A methionine, long, flexible and nonpolar, sits near the start of a helix on the target, a response regulator from an unclassified Bradyrhizobium. It belongs to a site made mostly of two helices, where hydrophobic side chains mingle with polar and charged ones. The binder is a helical minibinder of 69 residues. All structures and binding effects described here are computed, and none is measured.

Target sequence: MGQGTPIAPTNPLAGKRILIVEDEYFLADDLADEFRRLGADVIGPVSEVVEAQKALQLGRPIDAALLDINLRSEMIFPFARALRELDIFFIFTTGYDKTSIRPEFADVPLWEKPLDIRAFTEGVAELLKGR

Starting binder: SESVEIAESMLEVIEFLAENASKAILKIYYEDFVEMFERLIEESDDEEEIELFEEELEELKEIYEEAVN

A model of the two together, with the target as the first chain:
């Protein structure tokens, strides 16, 4: 009676550090809880870019950042460039009314709100495979 | 005003980055923030705001120059 069949990983984000930059309090909490359920270390959530930049400088390496572009955009886009300079993977979330993404970020994964929290976090986990 | 708050946030970020970040990261923010200050100055009709933003832009430049030299 063999028990050798592998069990799918229960923590697909184990060992991953995820920064959440989101100013909607309950959404930020729901995202953090679900990422933690998948095994991630969540940095933040933070609701301001200055706090996100401090976390970047003071913390351990970040494997991915989730950036709400509806947060003050004049601060989000310089932060995204900083992540790119550091070769840190990031994605954007955006509100239902999709205002334009700067052309320089056209290749960045984008999810529209309202988010299906499980589908979103599983999608992020899939994007992080092999990273 | 919202413009004043944005300007203060830019200085706070630059001050932090000058102390804590690489020159490459600092330069990314600096270039965007100079352009944002210039826009705030151009768009303001309030002479006291303009003077404040001009002073803050000069402070931004001084912080940057000190950090990269």
């Amino acid at each position: 009676m063999g028990q050798g069949t592998p069990i799918a990983p229960t923590n697909p984000l184990a060992g991953k550090r995820i920064l959440i930059v989101e100013d909607e309090y309950f959404l930020a909490d729901d995202l953090a809880d679900e990422f933690r359920r998948l095994g991630a270390d969540v940095i933040g959530p933070v609701s301001e870019v200055v706090e996100a930049q401090k976390a970047l400088q003071l913390g351990r390496p970040i494997d991915a950042a989730l950036l709400d572009i509806n947060l003050r955009s004049e601060m989000i886009f310089p932060f995204a460039r900083a992540l790119r300079e550091l070769d840190i993977f990031f994605i954007f979330t955006t509100g239902y009314d999709k205002t334009s993404i700067r052309p320089e970020f056209a290749d960045v994964p984008l999810w529209e709100k309202p988010l299906d929290i499980r589908a979103f976090t599983e999608g992020v986990a899939e994007l992080l495979k092999g990273r | 005003s919202e413009s004043v708050e944005i300007a203060e946030s830019m200085l706070e970020v630059i001050e932090f980055l000058a102390e804590n970040a690489s020159k490459a990261i600092l330069k990314i923010y600096y270039e965007d923030f100079v352009e944002m200050f210039e826009r705030l100055i151009e768009e303001s009709d309030d002479e006291e705001e303009i003077e404040l933003f001009e002073e803050e832009l000069e402070e931004l430049k001084e912080i940057y120059e000190e950090a990269v030299n």

Initially, the binder's first helix lays Glu12 and Val13 against the target's Val50, with Phe16 and Leu17 further along the same target helix. The binder's second helix brings Phe33 to the target's Met75, Tyr29 to its Gln53 and Pro78, and Asp32 to its Arg81.

Each variant is built on and compared with the reference, the best design so far, beginning with the starting binder. Substitutions are always in the binder.

## Variant 1: Glu15Arg

Glu15, on the binder's first helix, has no lasting contact with the target. Reversing its charge leaves predicted binding about the same, and the reference stays. Arg15 finds no steady partner either, which probably explains why the charge matters so little.

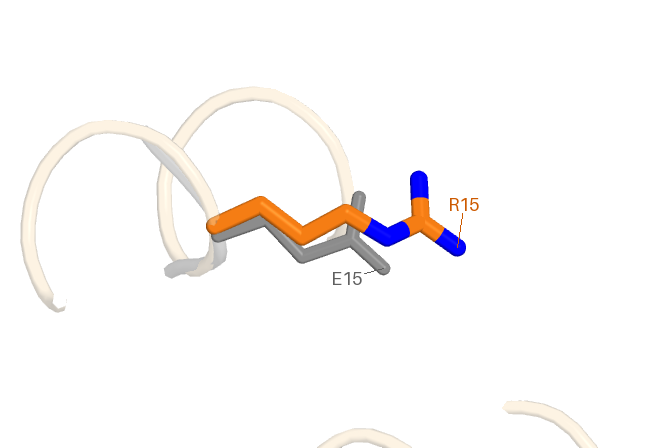
Glu15Arg, with no target residue near enough to draw; close-ups show the old side chain in gray, the new in orange and target residues in blue. Here and below, any dashes link polar atoms that lie close in one sampled model; the text follows the consensus of the predictions, so the two can differ.

## Variant 2: Glu12Ala

The binder's Glu12 rests against the target's Val50. With alanine there, the design is predicted to bind worse, so the glutamate stays. Ala12 makes no steady contact. Although glutamate ends in a charge, its stem is nonpolar and can cover a valine, and alanine is probably too short to do so.

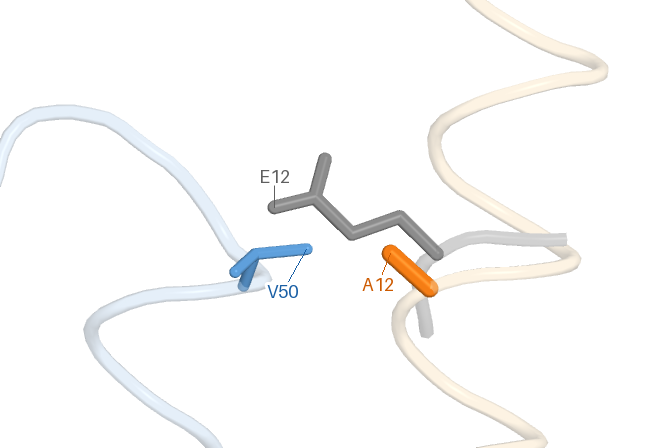
Glu12Ala beside the target's Val50.

## Variant 3: Val13Thr + Phe33Tyr + Glu48Asp

The binder's Val13 packs against the target's Val50 and its Phe33 against Met75, while its Glu48, on the third helix, has no steady contact. This variant is predicted to bind better and becomes the reference, with all three substitutions carried forward.

Thr13 only grazes Val50, Tyr33 lightly brushes the target's Val49, Met75 and Pro78, and Asp48 remains out of contact. The binder's Tyr29, however, gains packing against Val49. A subtle resettling around that ring may help, but no single substitution can take the credit.

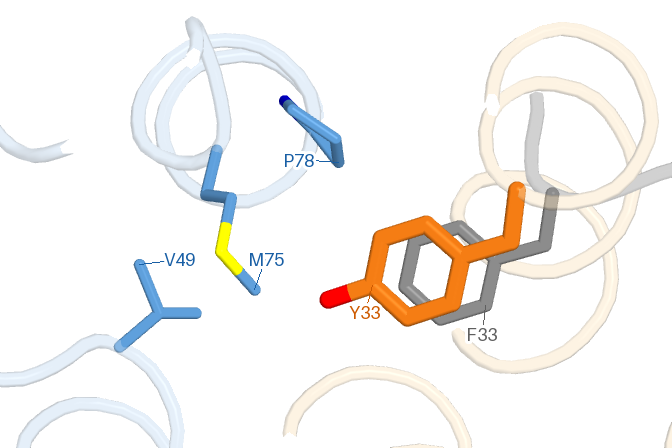
Phe33Tyr with the target's Val49, Met75 and Pro78.

## Variant 4: Phe16Tyr + Tyr29Glu

In the reference, Phe16 lies across the target's Gln53, Lys54, Gln57 and Leu58. The binder's Tyr29 contacts the target's Val49, Pro78 and Phe79, and both packs against and hydrogen-bonds to Gln53. The pair of substitutions is predicted to bind far worse and is dropped. No reliable placement on the target emerges. Putting a charge among largely nonpolar neighbors at position 29 is a plausible cost, though the new hydroxyl at 16 may contribute.

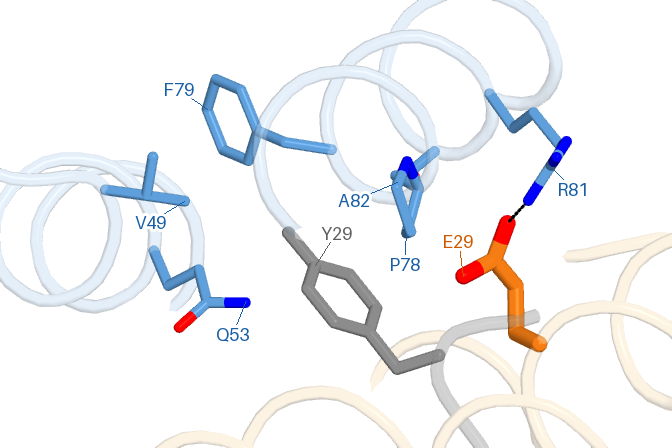
Tyr29Glu with the target's Val49, Gln53, Pro78, Phe79, Arg81 and Ala82.

## Variant 5: Glu5Asp + Phe16Trp

The binder's Glu5 just reaches the target's Arg72, and its Phe16 covers the stretch from Gln53 to Leu58. The prediction is for worse binding, and the reference holds. Asp5 still brushes Arg72, and Trp16 keeps Gln53, Lys54 and Gln57 but misses Leu58. The binder's Glu12 comes off Val50, while its Met36 picks up the target's Glu74. The larger ring may unseat the first helix, although the shorter acid could share the blame.

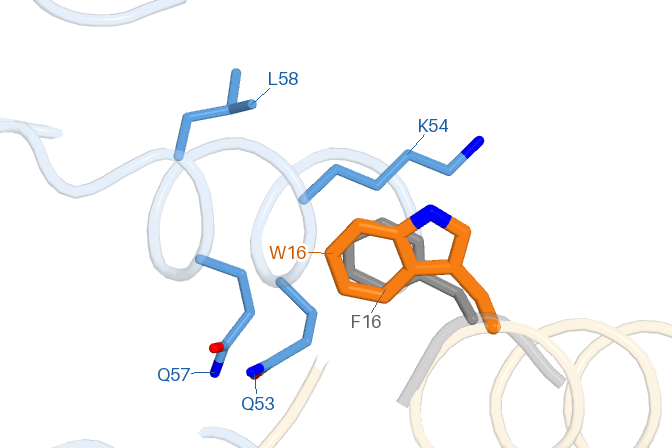
Phe16Trp with the target's Gln53, Lys54, Gln57 and Leu58.

## Variant 6: Glu2Asp + Ile6Thr + Phe16Trp

Near the binder's N-terminus, Glu2 grazes the target's Ser73 and Ile6 packs against it; Phe16 sits on its usual patch around Lys54. This combination is predicted to bind worse and is set aside. Asp2 and Thr6 make no steady contact, and Trp16 holds only Lys54. The binder's Glu12, Ile25 and Tyr29 lose the target's Val50, Glu85 and Val49, respectively. Both tryptophan variants lose the Glu12 contact, hinting at a poor fit for the bigger ring, though neither tests it alone.

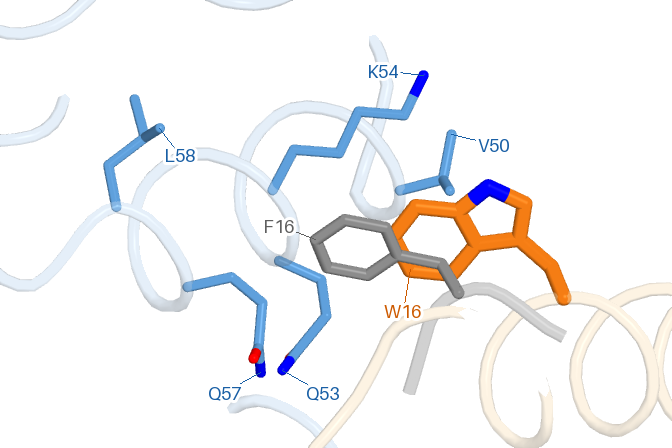
Phe16Trp with the target's Val50, Gln53, Lys54, Gln57 and Leu58.

## Variant 7: Glu12Val

Here a hydrophobic side chain replaces the binder glutamate that leans on the target's Val50. Predicted binding is worse, so Glu12 remains. Val12 makes only glancing contact with Val50. Short and branched near the backbone, valine apparently cannot reproduce the fit of glutamate's flexible stem.

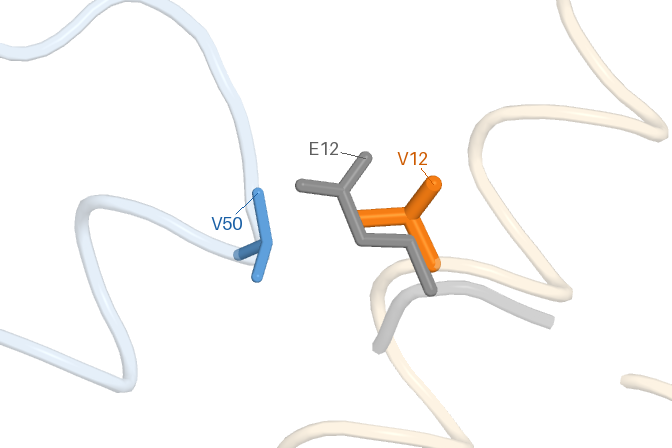
Glu12Val beside the target's Val50.

## Variant 8: Phe16Gln

The binder's Phe16 spans the target's Gln53, Lys54, Gln57 and Leu58. With glutamine as the only change, the design is predicted to bind far worse and is discarded.

Gln16 merely brushes the target's Val50, and the binder shifts. Its Glu12 leaves Val50, and its Ile25 leaves Ala82 and Glu85. Its Ile6 now meets the target's Glu74, and its Tyr29 and Tyr33 hydrogen-bond to the backbone of Phe79 and Glu74, without making up the loss. The patch looks polar, but the carbon stems of its glutamines and lysine seem to offer a bed for a flat, nonpolar ring.

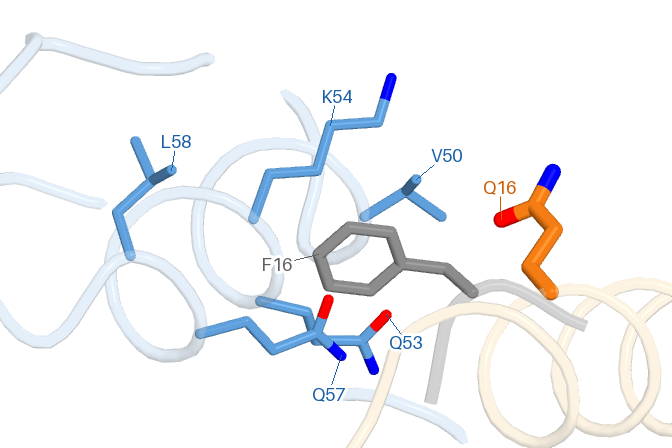
Phe16Gln with the target's Val50, Gln53, Lys54, Gln57 and Leu58.

## Variant 9: Asp32Val + Tyr33Leu + Met36Leu

On the binder's second helix, Asp32 packs against the target's Pro78 and forms a salt bridge with Arg81. The binder's Tyr33 and Met36 both lightly touch Met75. The variant is predicted to bind far worse and goes no further. Its position on the target is uncertain. Valine cannot pair with arginine, so losing the salt bridge is a reasonable suspect, but the two leucines may matter too.

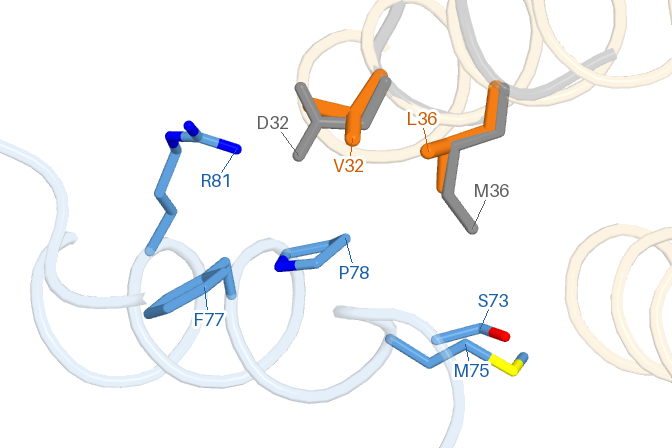
Asp32Val and Met36Leu, laid onto the reference pose, with the target's Ser73, Met75, Phe77, Pro78 and Arg81.

## Variant 10: Glu12Trp + Tyr29Val + Asp32Tyr

All three binder residues are engaged: Glu12 with the target's Val50, Tyr29 with Gln53 and its nonpolar neighbors, and Asp32 with Pro78 and Arg81. Far worse binding is predicted, and none of the substitutions is kept. No dependable pose is found. The variant removes a central ring and both acids while adding bulk on either side, so the costs cannot be separated.

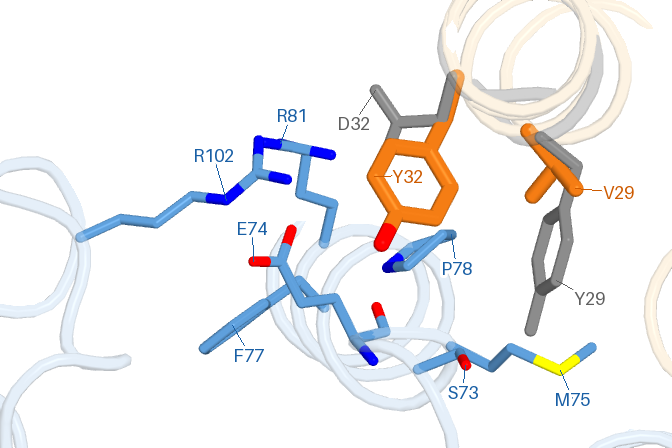
Tyr29Val and Asp32Tyr, laid onto the reference pose, with target residues including Met75, Pro78 and Arg81.

## Variant 11: Phe16Tyr + Tyr29Phe

This pair moves a hydroxyl between two binder rings, from Tyr29, which hydrogen-bonds to the target's Gln53, to Phe16, which packs against that same glutamine. Modest as the change looks, the design is predicted to bind far worse, and the reference stands.

Tyr16 retains only the target's Lys54 and Gln57. Phe29 sits on Pro78, Phe79 and Ala82, away from Val49 and Gln53, while the binder's Tyr33 settles onto Met75. Neither ring now holds Gln53, which suggests that it is an important meeting point, though either substitution could be responsible.

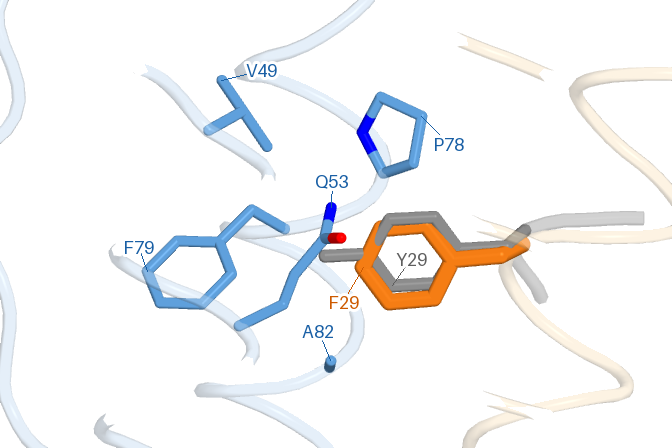
Tyr29Phe with the target's Val49, Gln53, Pro78, Phe79 and Ala82.

## Variant 12: Glu2Val + Phe16Leu + Asn20His

The binder's Glu2 skims the target's Ser73, and its Asn20 skims Gln57 and Leu58, beside the patch covered by Phe16. Together these substitutions are predicted to bind far worse and are dropped. The binder has no well-defined placement. Leucine is nonpolar but lacks a flat face, so shape may matter at position 16, although the other changes cloud that reading.

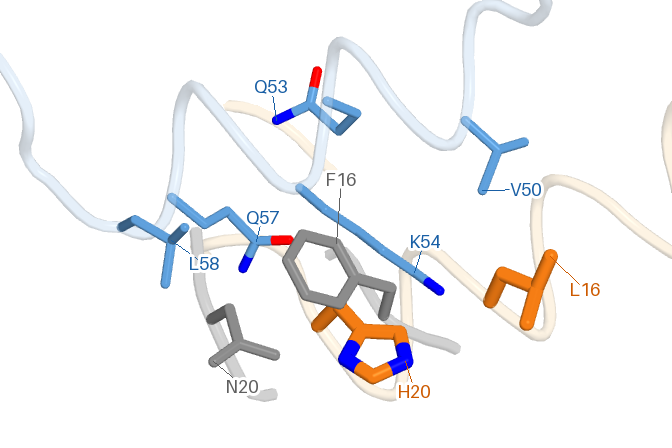
Phe16Leu and Asn20His with the target's Val50, Gln53, Lys54, Gln57 and Leu58.

## Variant 13: Phe16Glu + Tyr29Phe

The binder's Phe16 and Tyr29 both touch the target's Gln53, with Phe16 also lying on Lys54. The variant is predicted to bind far worse, leaving the reference in place. Glu16 packs against the target's Val50 instead of pairing with Lys54, and Phe29 keeps only Pro78 and Phe79. The binder's Ile28 gains Ala82 and its Met36 gains Glu74, but Glu12 and Ile25 lose the same contacts as with Phe16Gln. That resemblance points to the missing ring at 16 as at least part of the cause.

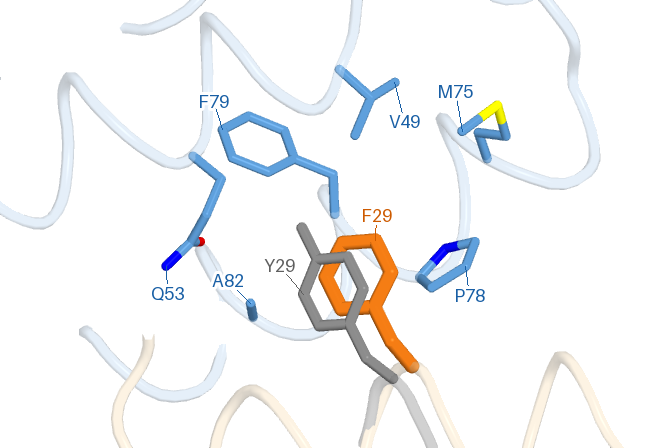
Tyr29Phe with the target's Val49, Gln53, Met75, Pro78, Phe79 and Ala82.

## Variant 14: Glu12Leu

Leucine offers a longer nonpolar replacement for the binder's Glu12, which packs against the target's Val50. Binding is predicted to be far worse, and glutamate is retained. With no trustworthy pose, contacts cannot explain the size of the drop. Since alanine, valine and leucine all fall short, glutamate's charge or flexibility probably counts alongside its packing.

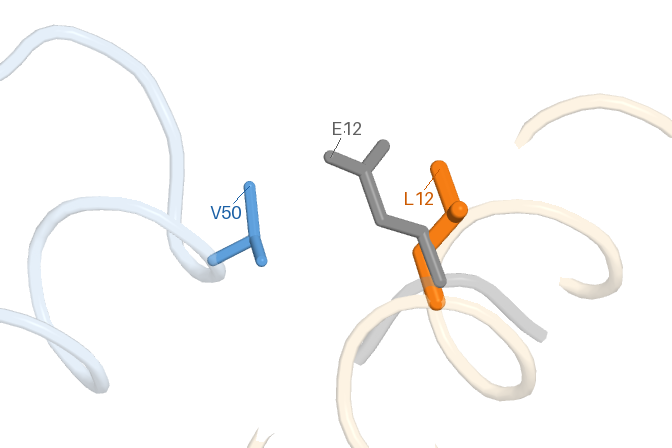
Glu12Leu beside the target's Val50.

## Variant 15: Glu5Asn + Tyr29Gln + Asp32Tyr

The binder's Glu5 grazes the target's Arg72, its Tyr29 bridges Gln53 and Pro78, and its Asp32 pairs with Arg81. This set is predicted to bind far worse and is not kept. The model cannot place it with confidence. Glutamine can hydrogen-bond but is unlikely to fill a tyrosine's space, and two acids that lay near target arginines vanish at the same time.

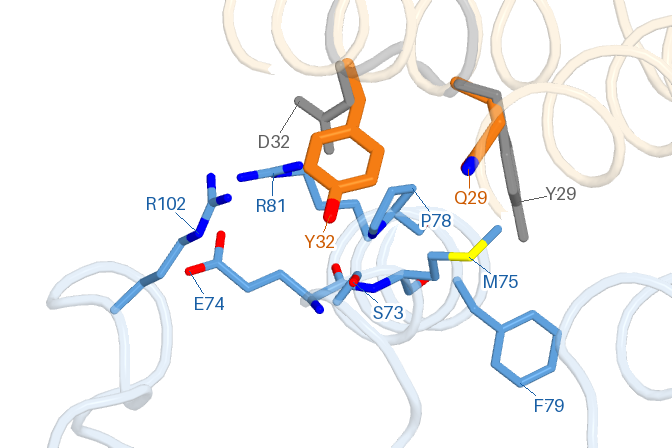
Tyr29Gln and Asp32Tyr, laid onto the reference pose, with target residues including Pro78, Phe79 and Arg81.

## Variant 16: Thr13Ile + Phe16Ser + Tyr29Phe

The binder's Thr13 lightly touches the target's Val50, while its Phe16 and Tyr29 flank Gln53. The prediction is for far worse binding, so the reference is unchanged. No convincing pose results. Serine removes most of the packing surface at 16 and phenylalanine removes the hydrogen bond at 29, so little can be learned about isoleucine at 13.

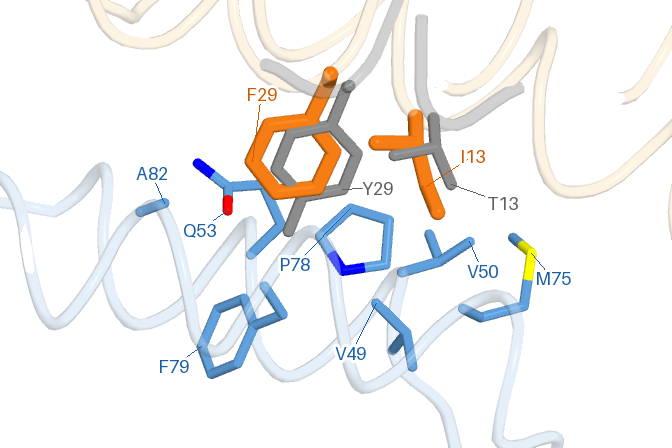
Tyr29Phe and Thr13Ile with target residues including Val50, Gln53, Met75 and Pro78.

## Variant 17: Glu5Asp + Asn20Gln

Both substitutions are conservative and peripheral: the binder's Glu5 just touches the target's Arg72, and its Asn20 just touches Gln57 and Leu58. The variant is predicted to bind far worse and is discarded.

Asp5 still grazes Arg72, and Gln20 grazes only Gln57. The binder's Met36 gains the target's Glu74, but its Glu12 loses Val50 and its Tyr29 loses packing against Val49 and Gln53. Small changes at the rim may disturb the center, though the local contacts do not show how.

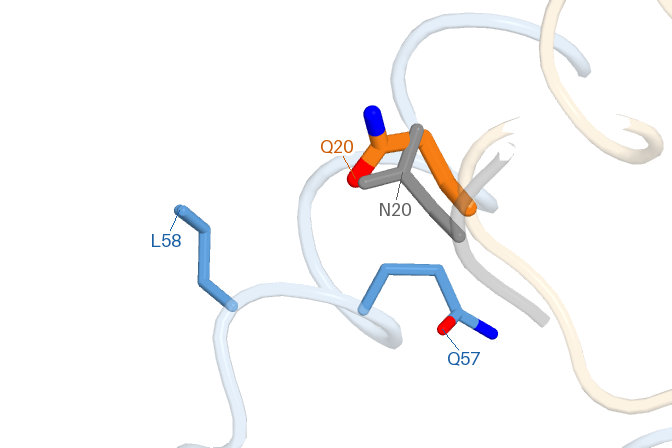
Asn20Gln with the target's Gln57 and Leu58.

## Variant 18: Tyr33Ile

The binder's Tyr33 makes only faint contact with the target's Val49, Met75 and Pro78. With isoleucine, the design is predicted to bind better and becomes the new reference.

Ile33 packs against Met75. The binder's Thr13 now does so too, its Ile28 gains the target's Pro78, and its Glu12 forms a salt bridge with Lys54. As the only substitution, Tyr33Ile earns the credit: a compact side chain probably lets the binder close around the methionine. Leucine appeared here only alongside two other changes, so its poor showing need not conflict with this.

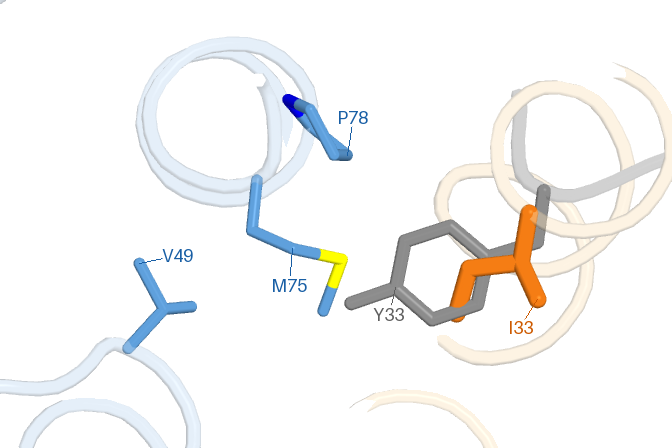
Tyr33Ile with the target's Val49, Met75 and Pro78.

## Variant 19: Ser9Lys + Leu17Val

The binder's Ser9 grazes the target's Glu48, and its Leu17 packs against Gln53. The pair is predicted to bind better, and both substitutions enter the reference.

Lys9 still only grazes Glu48, and Val17 keeps Gln53. The binder's Ala24 gains packing against the target's Glu85, while its Glu12 comes close to the like-charged Glu51. Lysine may suit the acidic neighborhood, or valine may allow a closer fit, but the contacts do not settle which.

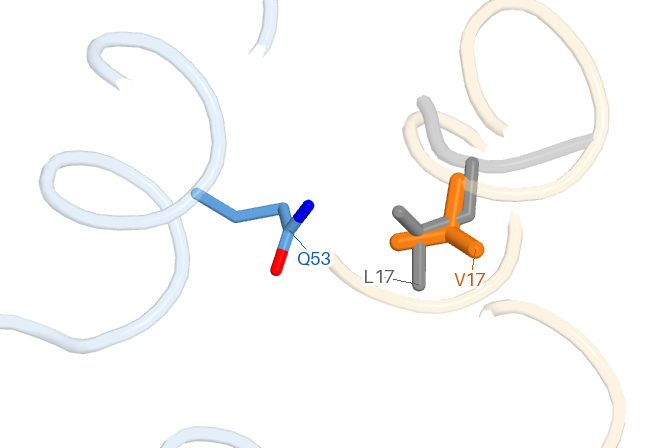
Leu17Val beside the target's Gln53.

## What the target wants from a binder

Variant 19 is the best design overall and is predicted to bind far better than the start, with a confidently modelled interface. It carries Ser9Lys + Val13Thr + Leu17Val + Phe33Ile + Glu48Asp.

Final binder: SESVEIAEKMLETIEFVAENASKAILKIYYEDIVEMFERLIEESDDEDEIELFEEELEELKEIYEEAVN

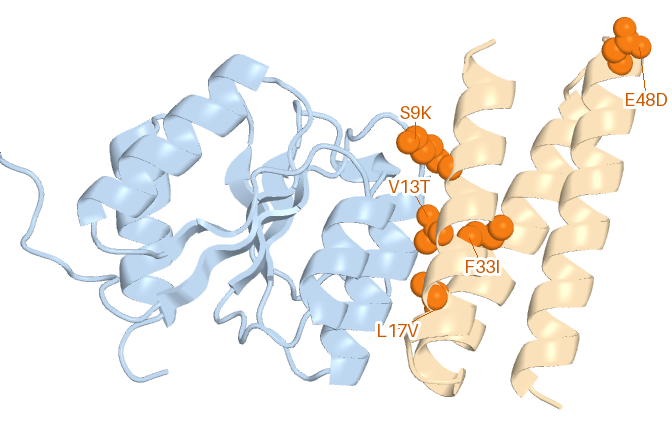
The final complex, with the target in pale blue, the binder in pale orange and side chains that differ from the start as orange spheres.

The predictions favor two rings around the target's Gln53. Binder position 16 prefers phenylalanine, lying across Gln53, Lys54 and Gln57; every variant with a polar, smaller or larger replacement fares worse. Position 29 appears to need tyrosine, which hydrogen-bonds to Gln53 while packing against Val49, Met75, Pro78 and Phe79, although it is never changed alone.

At the target's Met75, the predictions favor isoleucine over tyrosine at binder position 33, with the binder's Met10, Thr13 and Met36 completing the enclosure. The binder's Ala24, Ile25 and Ile28 extend nonpolar packing toward the target's Ala82 and Glu85.

Around this core, the favored design keeps glutamate at binder position 12, against the target's Val50, and aspartate at 32, paired with Arg81, though the aspartate is only tested in combinations. The binder's Glu5 and Arg39 add salt bridges to the target's Arg72 and Glu74. The predictions argue against trading Glu12 for a hydrophobic residue, loosening either ring's hold on Gln53, or assuming that lightly touching positions such as 5 and 20 can be changed freely.